A binder at this site must cover aromatic and aliphatic side chains spread over helices and loops while accommodating the acidic groups and polar backbone between them. The target is a putative hydrolase from Holospora, possibly a single domain of it, and the binder is a nanobody. All structures and binding effects here are computed, not measured.

Target sequence: MNEKVCGSLKSIYAMKDYIFKASQKERARLILFHGYGANGENLAPCGEYLHQKNPNLSVIVPDGHECFEGSSDRTGRQWFSLSAFCESDLLSANGYVSTLQYAIERSARVVAKRFESYMCDSVPLILAGFSQGAALACHLGLLHMPCSAVLGFSGFYRIRTQPVYFPKFWLYHGAKDDVVPLKALEFTCQDFFAHHLSLEQWVDLDAAHNISIDGLNHASAFLERTLNRSTYTK

Starting nanobody: EVQLVESGGGVVQPGGSLRLSCAASGFTFSLFFMYWYRQAAGIERELIATIAPFGKTAYVDSVKGRFTISRDNSENTMYLQMNSLRAEDTGLYYCARSFYGLVFLLYWGQGTLVTVSS

Predicted structure:
């Protein structure tokens, strides 16, 4: 396995974590995973907004560990490939789901190792993500990284492995999403309900494939409740 | 509003060729899996070809080597080049799109008729 260098060698050296440290006593750390072809810098303003709304929250917005496969943009990152499928996957009703699940699992192992110190800390962990980052956050929170909550923005995730951890879930979606159709949220919620997961959802009737300000405000409200009741399980 | 509009169907002799087009609008075309299905009289629609967002293709055995699926993301258009046509290729040809290749998220066009007859 040889990773292809994104554009120039400088792209590798420019990979960053954008960090907004809690300005008051740290009560939780949130890792915010960006979408396919974006990067930490692109999503940092959303992370900063959540941090500003809750001064006890540290927010980390990391760059994806893979070069973006879909363009020559040297700054684009990804968490897992959306093109790693075989011919039988393309001809099967459910074949691609298995391949996608495998790609997410491989990525999750890399991410869990990268942030392993947060799992041994007394400060609660929260995971969040946008688009493919939402799928990754859900997978991590269910199987790899014990956390208090997972916030998914505009994602799609199917449960294929029995959950090990049971964080609270908050899922946001734009009703006009032309990349991840709103119906995808319905299937995610069906899986989560079938596994008895604690789930809140919020749909922005005016949003497309984007995180709206109203979405960030509702996410901030959920985070406030979660930070104030971090030991509450019901 | 999502729209898929097929064109290019017609009548052709066995051994002939046709090129079908599917014009797409109302969604981010480049990120979706695209499909050609066909339906012969009295039979359910069958998948014949798939093209993934980044161009990887797959074909069912009955058309492999004769048909070529392609896409032009700058024109939001998918194509099916059909060569060496046979009578059993007669039917309605539909384009479809899916998120992540999930069949339960398929959206269909209206179809274009291909008739292979001498």
């Amino acid at each position: 396995m040889n990773e292809k260098v994104c554009g120039s060698l400088k792209s590798i050296y420019a990979m960053k974590d954008y960090i907004f440290k809690a300005s008051q006593k740290e009560r939780a750390r949130l890792i915010l995973f960006h979408g396919y072809g974006a990067n930490g810098e692109n999503l940092a303003p959303c992370g900063e907004y959540l941090h500003q709304k809750n001064p006890n929250l540290s927010v980390i917005v990391p760059d994806g560990h893979e070069c973006f496969e879909g363009s020559s943009d040297r700054t684009g990152r990804q968490w897992f490939s959306l093109s790693a499928f075989c011919e039988s996957d393309l001809l099967s009703a459910n074949g691609y789901v298995s391949t996608l699940q495998y790609a997410i699992e491989r990525s999750a192992r890399v991410v869990a190792k990268r942030f392993e110190s947060y799992m041994c800390d007394s400060v609660p962990l929260i995971l969040a993500g946008f688009s493919q980052g939402a799928a990754l956050a859900c997978h991590l929170g269910l199987l790899h990284m014990p956390c208090s909550a997972v916030l998914g923005f505009s994602g799609f995730y199917r449960i294929r492995t029995q959950p090990v951890y049971f964080p609270k879930f908050w899922l946001y979606h734009g009703a006009k999403d032309d990349v991840v159709p709103l119906k995808a949220l319905e299937f995610t919620c069906q899986d989560f309900f079938a596994h008895h997961l604690s789930l809140e959802q919020w749909v922005d009737l005016d949003a497309a494939h984007n995180i709206s300000i109203d979405g960030l405000n509702h996410a901030s409200a959920f985070l406030e409740r979660t930070l104030n009741r971090s030991t509450y399980t019901k | 509003e999502v729209q898929l509009v097929e064109s290019g169907g017609g009548v052709v002799q066995p051994g002939g060729s046709l090129r079908l087009s599917c014009a797409a609008s109302g969604f981010t075309f480049s990120l979706f899996f695209m499909y050609w299905y066909r339906q012969a009289a009295g039979i359910e629609r069958e998948l014949i070809a798939t093209i993934a967002p980044f161009g990887k293709t797959a074909y069912v055995d009955s058309v492999k080597g004769r048909f070529t699926i392609s896409r032009d993301n700058s024109e939001n258009t998918m194509y099916l080049q059909m060569n060496s046509l046979r009578a059993e290729d007669t039917g309605l040809y539909y384009c479809a799109r899916s998120f992540y290749g999930l069949v339960f998220l398929l959206y269909w066009g209206q179809g274009t008729l291909v008739t292979v007859s001498s």

Numbering runs sequentially along each chain, not by an antibody scheme. Target residues are identified as such; all others are the nanobody's.

## Design 1

A58S changes a CDR2 alanine lying against target Glu87, Leu90 and Leu91. Y100W enlarges a CDR3 ring set among target Leu82, Tyr96, Leu100 and Phe156. The design underperforms the start in silico. It has no reliable pose, so crowding by tryptophan is only a guess.

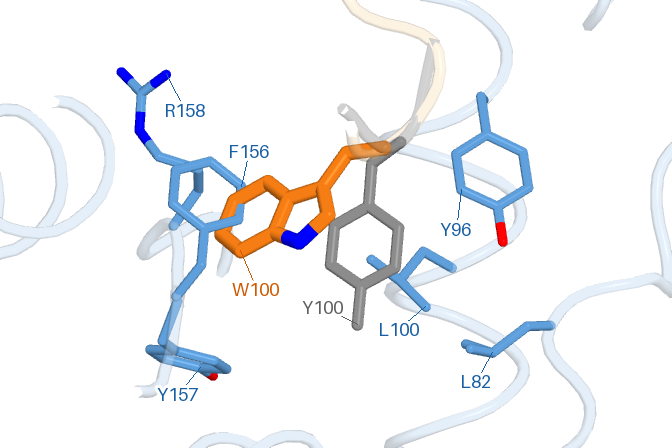
Y100W, overlaid on the earlier pose near target Tyr96 and Phe156, with the old side chain gray, the new one orange and target residues blue. Here and below, any dashes link polar atoms that lie close in one sampled model; some don't hold up in repeat predictions, and the text doesn't count them.

## Design 2

F27I alters a CDR1 residue grazing target Asp178. T50N and K56E replace CDR2 residues that hydrogen-bond to the target backbone at Leu90 and Phe85, respectively. Predicted binding is stronger, and this becomes the running best.

Asn50 keeps its bond, while Glu56, unable to donate one, only rests against target Phe85. Arg97 takes over from Thr28 in bonding to target Asp178. A shifted fit may explain the gain, but no replacement is isolated.

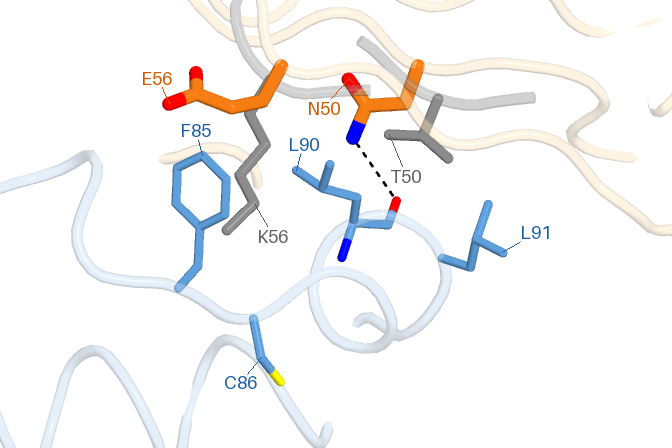
K56E and T50N beside target Phe85 and Leu90.

## Design 3

F99I, Y100L and Y107P remove aromatic rings from CDR3. Phe99 touches target Tyr36, Leu82 and Val179, Tyr100 meets target Leu82 and Val180, and Tyr107 bonds to the target backbone at Asp177. The modelled interaction gets much weaker. No dependable pose emerges; lost aromatic packing is a plausible cause.

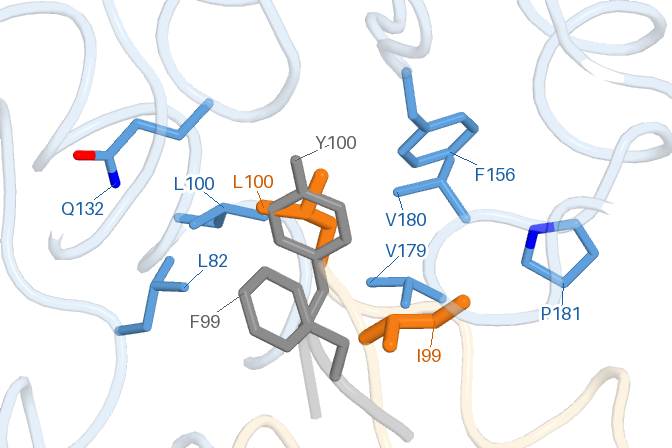
Y100L and F99I near target Leu82, Val179 and Val180.

## Design 4

F33R puts charge where a CDR1 ring meets target Phe85 and Leu90. Y35M and G101Y change residues that brush target Leu90 and Tyr96, respectively. This design comes out far behind in the prediction. Its placement is uncertain, though burying arginine against nonpolar side chains would probably be costly.

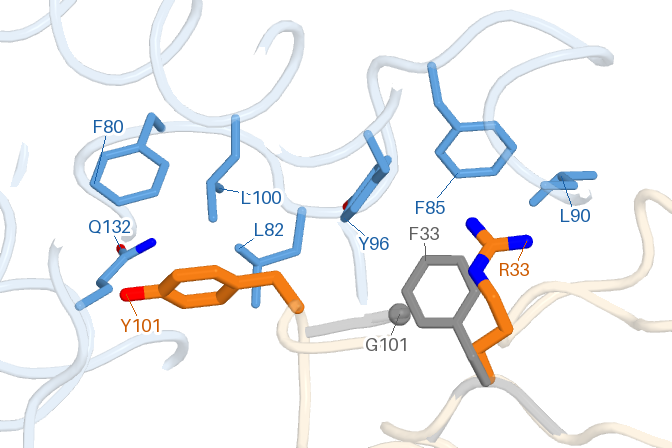
G101Y and F33R, overlaid on the earlier pose near target Phe85, Leu90 and Tyr96.

## Design 5

L31F enlarges a residue skimming target Phe68, and F54W one lying against target Glu69, Gly70 and Ser83. F104I removes a ring touching target Ala93, Val97, Phe156 and Phe187. The combination is computed to be highly unfavorable. Without a trustworthy pose, added bulk and lost packing cannot be told apart.

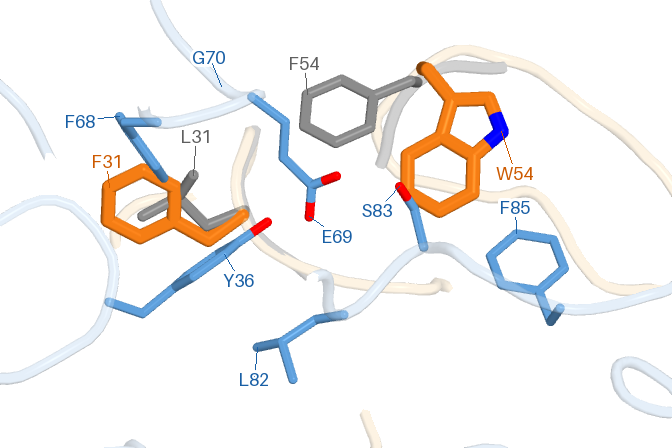
F54W and L31F, overlaid on the earlier pose near target Phe68, Glu69 and Gly70.

## Design 6

E56K restores lysine where glutamate rests on target Phe85. L102P replaces a CDR3 leucine touching target Tyr96, Val97 and Phe156. The pair outperforms the running best by a wide margin in silico, and both are carried forward.

Lys56 again bonds to the target backbone at Phe85, and Pro102 lies along target Leu90, Ser92, Ala93 and Tyr96. Lysine suits a carbonyl partner, and proline may hold CDR3 in a matching shape. Either or both could be responsible.

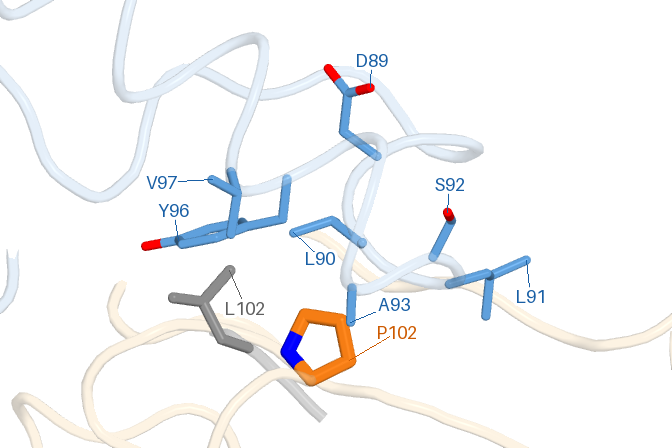
L102P beside target Leu90, Ser92, Ala93 and Tyr96.

## Design 7

Y59N changes a CDR2 residue whose backbone bonds to target Glu87. Y100S removes the ring from among target Tyr96, Leu100, Phe156 and Val180, and V103L lengthens a side chain touching target Ala93 and Phe156. Predicted binding is much weaker. The pose is unresolved, but serine plausibly leaves a hydrophobic space unfilled.

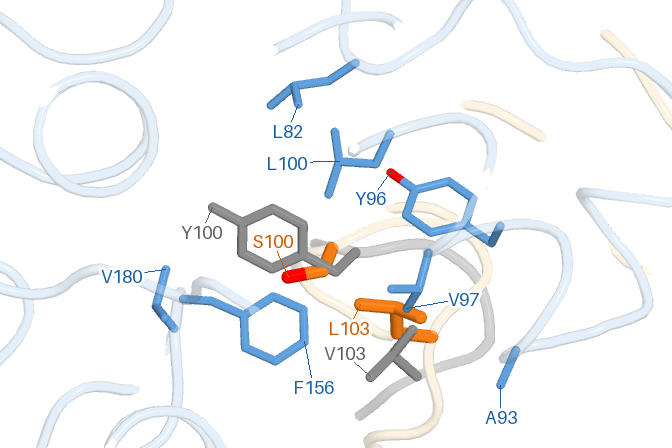
Y100S and V103L, overlaid on the earlier pose near target Ala93, Tyr96 and Phe156.

## Design 8

V103A trims the valine on target Ala93 and Phe156. F104I replaces a ring spanning target Phe156, Pro181, Lys183, Ala184 and Phe187. The design comes out behind in the prediction. Ala103 has no stable contact and Ile104 retains only target Phe156, suggesting that the smaller side chains cannot cover this patch.

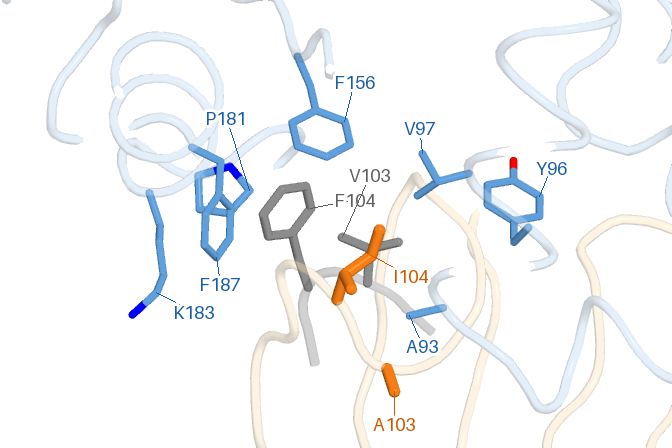
F104I and V103A near target Ala93, Phe156 and Phe187.

## Design 9

K56W replaces the lysine bonded to target Phe85, and Y100L the ring among target Tyr96, Leu100, Phe156 and Val180. In silico, the pair underperforms badly. Trp56 bonds to the target backbone at Ser83 instead, and Leu100 of the binder reaches only target Phe156. Leucine seems too small to stand in for the ring, though tryptophan may contribute.

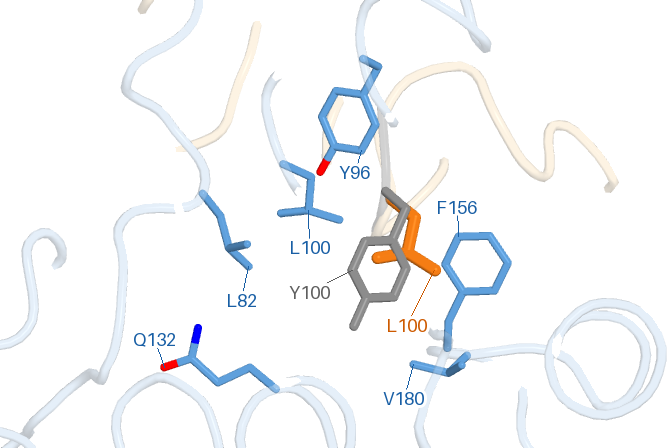
Y100L among target Tyr96, Leu100, Phe156 and Val180.

## Design 10

I27F restores a ring at the edge of target Asp178, and F33L removes one from target Leu90 and Tyr96. Y100F deletes the hydroxyl from the tyrosine beside target Tyr96 and Phe156. The modelled interaction becomes far weaker. No reliable pose is available to explain why such conservative replacements cost so much.

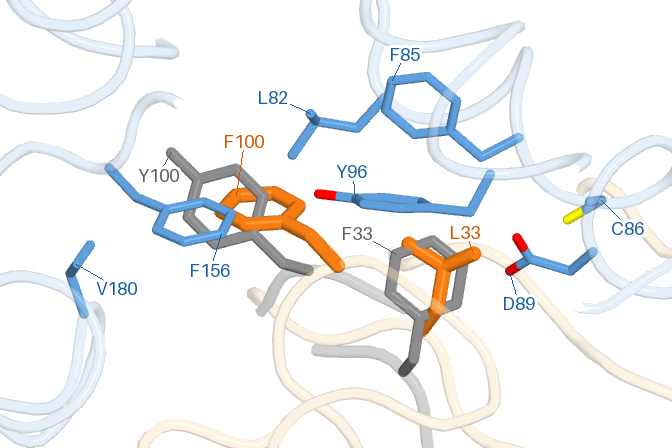
Y100F and F33L near target Phe85, Tyr96 and Phe156.

## Design 11

T57Y enlarges a residue grazing target Glu87, and A58L the alanine against target Glu87, Leu90 and Leu91. R97K replaces the arginine bonded to the target backbone at Asp178. Together they are computed to be strongly unfavorable. Tyr57 finds no lasting partner, while Leu58 and Lys97 keep the earlier contacts, leaving the large drop mostly unexplained.

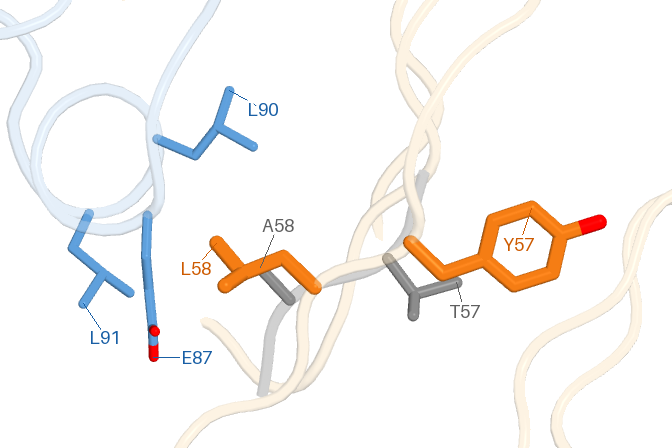
A58L and T57Y beside target Glu87, Leu90 and Leu91.

## Design 12

F33L shrinks the residue on target Leu90 and Tyr96. F99Y adds a hydroxyl near target Tyr36, Leu82 and Val179, and V103P replaces the valine on target Ala93 and Phe156. The prediction puts this design far behind. Leu33 loses target Leu90, Tyr99 trades target Tyr36 for Val180, and Pro103 disengages. Thinner hydrophobic packing is a likely reason.

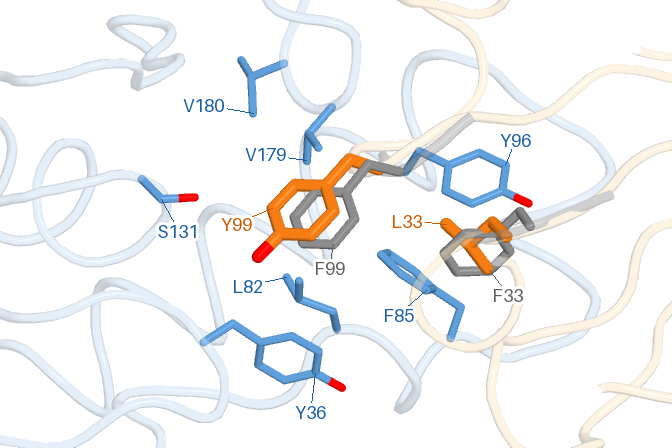
F99Y and F33L near target Tyr36, Leu82, Tyr96 and Val179.

## Design 13

Y59M alters the residue bonded through its backbone to target Glu87, and V103H the valine on target Ala93 and Phe156. Y107R replaces a tyrosine that bonds to target Asp177 and rests on target Asp178 and Pro181. Predicted binding is far weaker. Met59 and Arg107 make only glancing contact, and His103 keeps just target Ala93. Histidine may be too polar or bulky there.

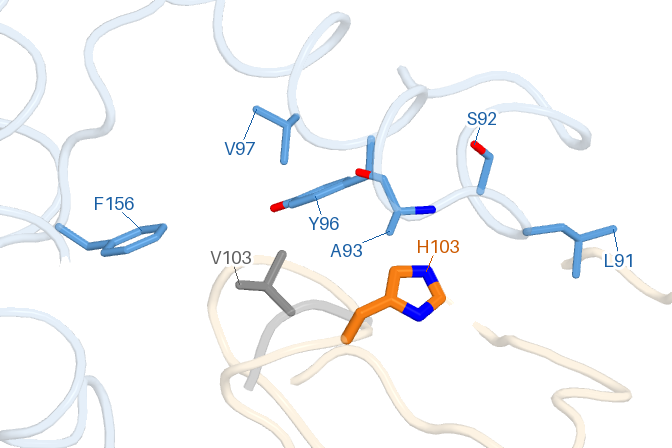
V103H near target Ala93 and Phe156.

## Design 14

Y59M, at the backbone link to target Glu87, now accompanies Y100W, at the ring among target Tyr96, Leu100, Phe156 and Val180. The design greatly underperforms in silico. Met59 keeps the link, but Trp100 loses target Tyr96, and Pro102 loses target Leu90. The larger ring may displace CDR3.

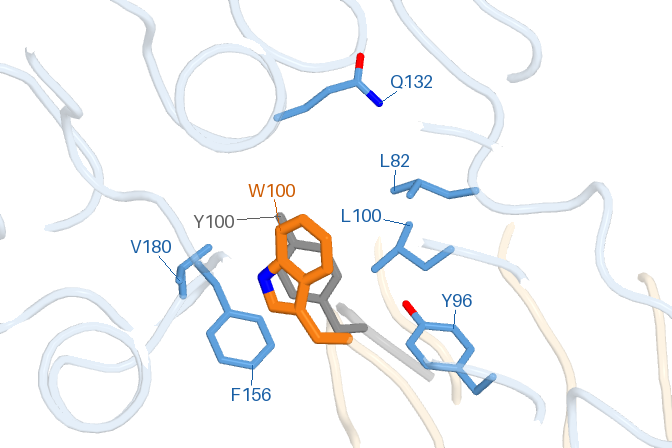
Y100W among target Tyr96, Leu100, Phe156 and Val180.

## Design 15

N50T restores threonine where asparagine now only brushes target Leu90. F54G removes the ring on target Glu69, Gly70 and Ser83, and L106R replaces a CDR3 leucine on target Pro181. This design comes out far ahead in the prediction and becomes the running best.

All three new residues touch the target only lightly. However, Leu31 now meets target Tyr36 and Phe68, and Phe33 reaches target Leu82. Removing bulk may let CDR1 settle closer, although the individual effects are not separated.

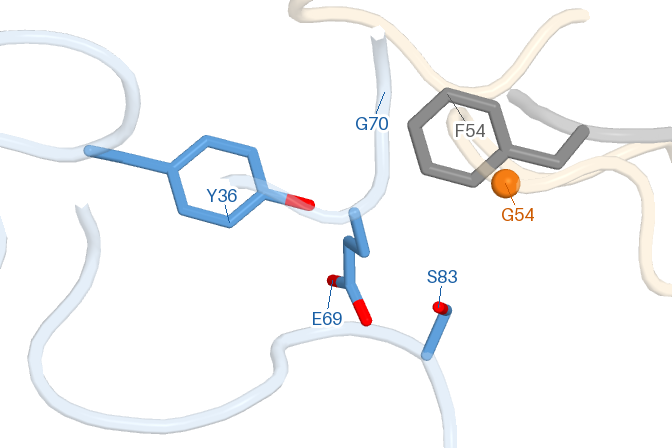
F54G near target Tyr36, Glu69, Gly70 and Ser83.

## Design 16

Y35F removes the hydroxyl bonded to the target backbone at Leu90. P53L replaces a CDR2 proline on target Tyr36, and Y107M a ring on target Asp178. The modelled interaction gets weaker. Leu53 adds contact with target Phe68 and Gly70, but Phe35 cannot form the bond, Met107 has no steady partner, and Asn73 loses its bond to target Gly70. These losses probably outweigh the added packing.

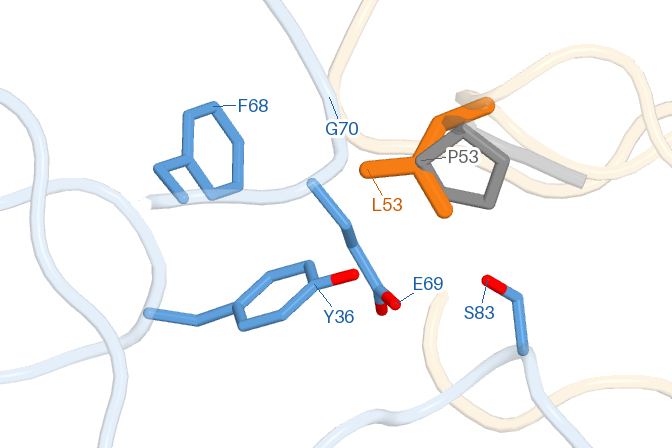
P53L near target Tyr36, Phe68 and Gly70.

## What the predictions favor

Design 15 is the best overall, with predicted binding far stronger than the start and a confidently modelled interface. It carries F27I, F54G, L102P and L106R; positions 50 and 56 are back to their starting residues.

Final nanobody: EVQLVESGGGVVQPGGSLRLSCAASGITFSLFFMYWYRQAAGIERELIATIAPGGKTAYVDSVKGRFTISRDNSENTMYLQMNSLRAEDTGLYYCARSFYGPVFLRYWGQGTLVTVSS

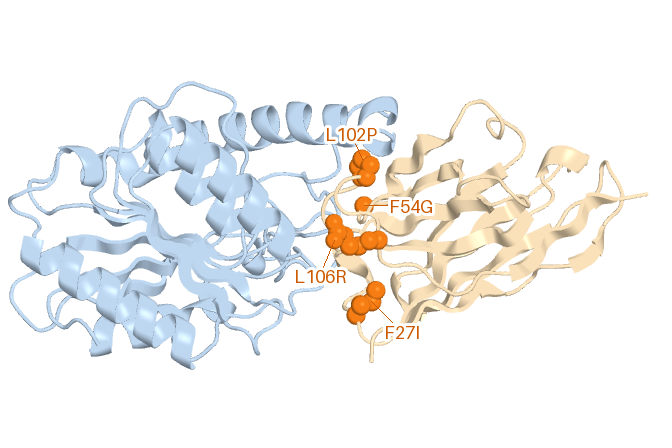
The final complex, with the target pale blue, the binder pale orange and side chains that differ from the start as orange spheres.

The predictions favor a closely fitted hydrophobic CDR3. Phe99 supplies a ring against target Tyr36, Leu82 and Val179. Tyr100, Val103 and Phe104 gather around target Phe156, and compact Pro102 lies beside target Ala93. Target Leu90 is covered by residues including aromatic Phe33 and small Ala58. Around this core, hydrogen-bond donors Tyr35, Lys56, Asn73 and Arg97 meet the target backbone at Leu90, Phe85, Gly70 and Asp178, respectively, and Arg97 also forms a salt bridge with that aspartate.

The predictions disfavor every design that replaces Tyr100, even with another aromatic, and every one that changes Phe33, Ala58, Tyr59, Phe99, Val103, Phe104 or Tyr107. Because replacements always come in groups, these are patterns rather than isolated effects. They point toward keeping the core's shapes and the surrounding donors, avoiding polar groups on the hydrophobic patch, and leaving binder position 54 small.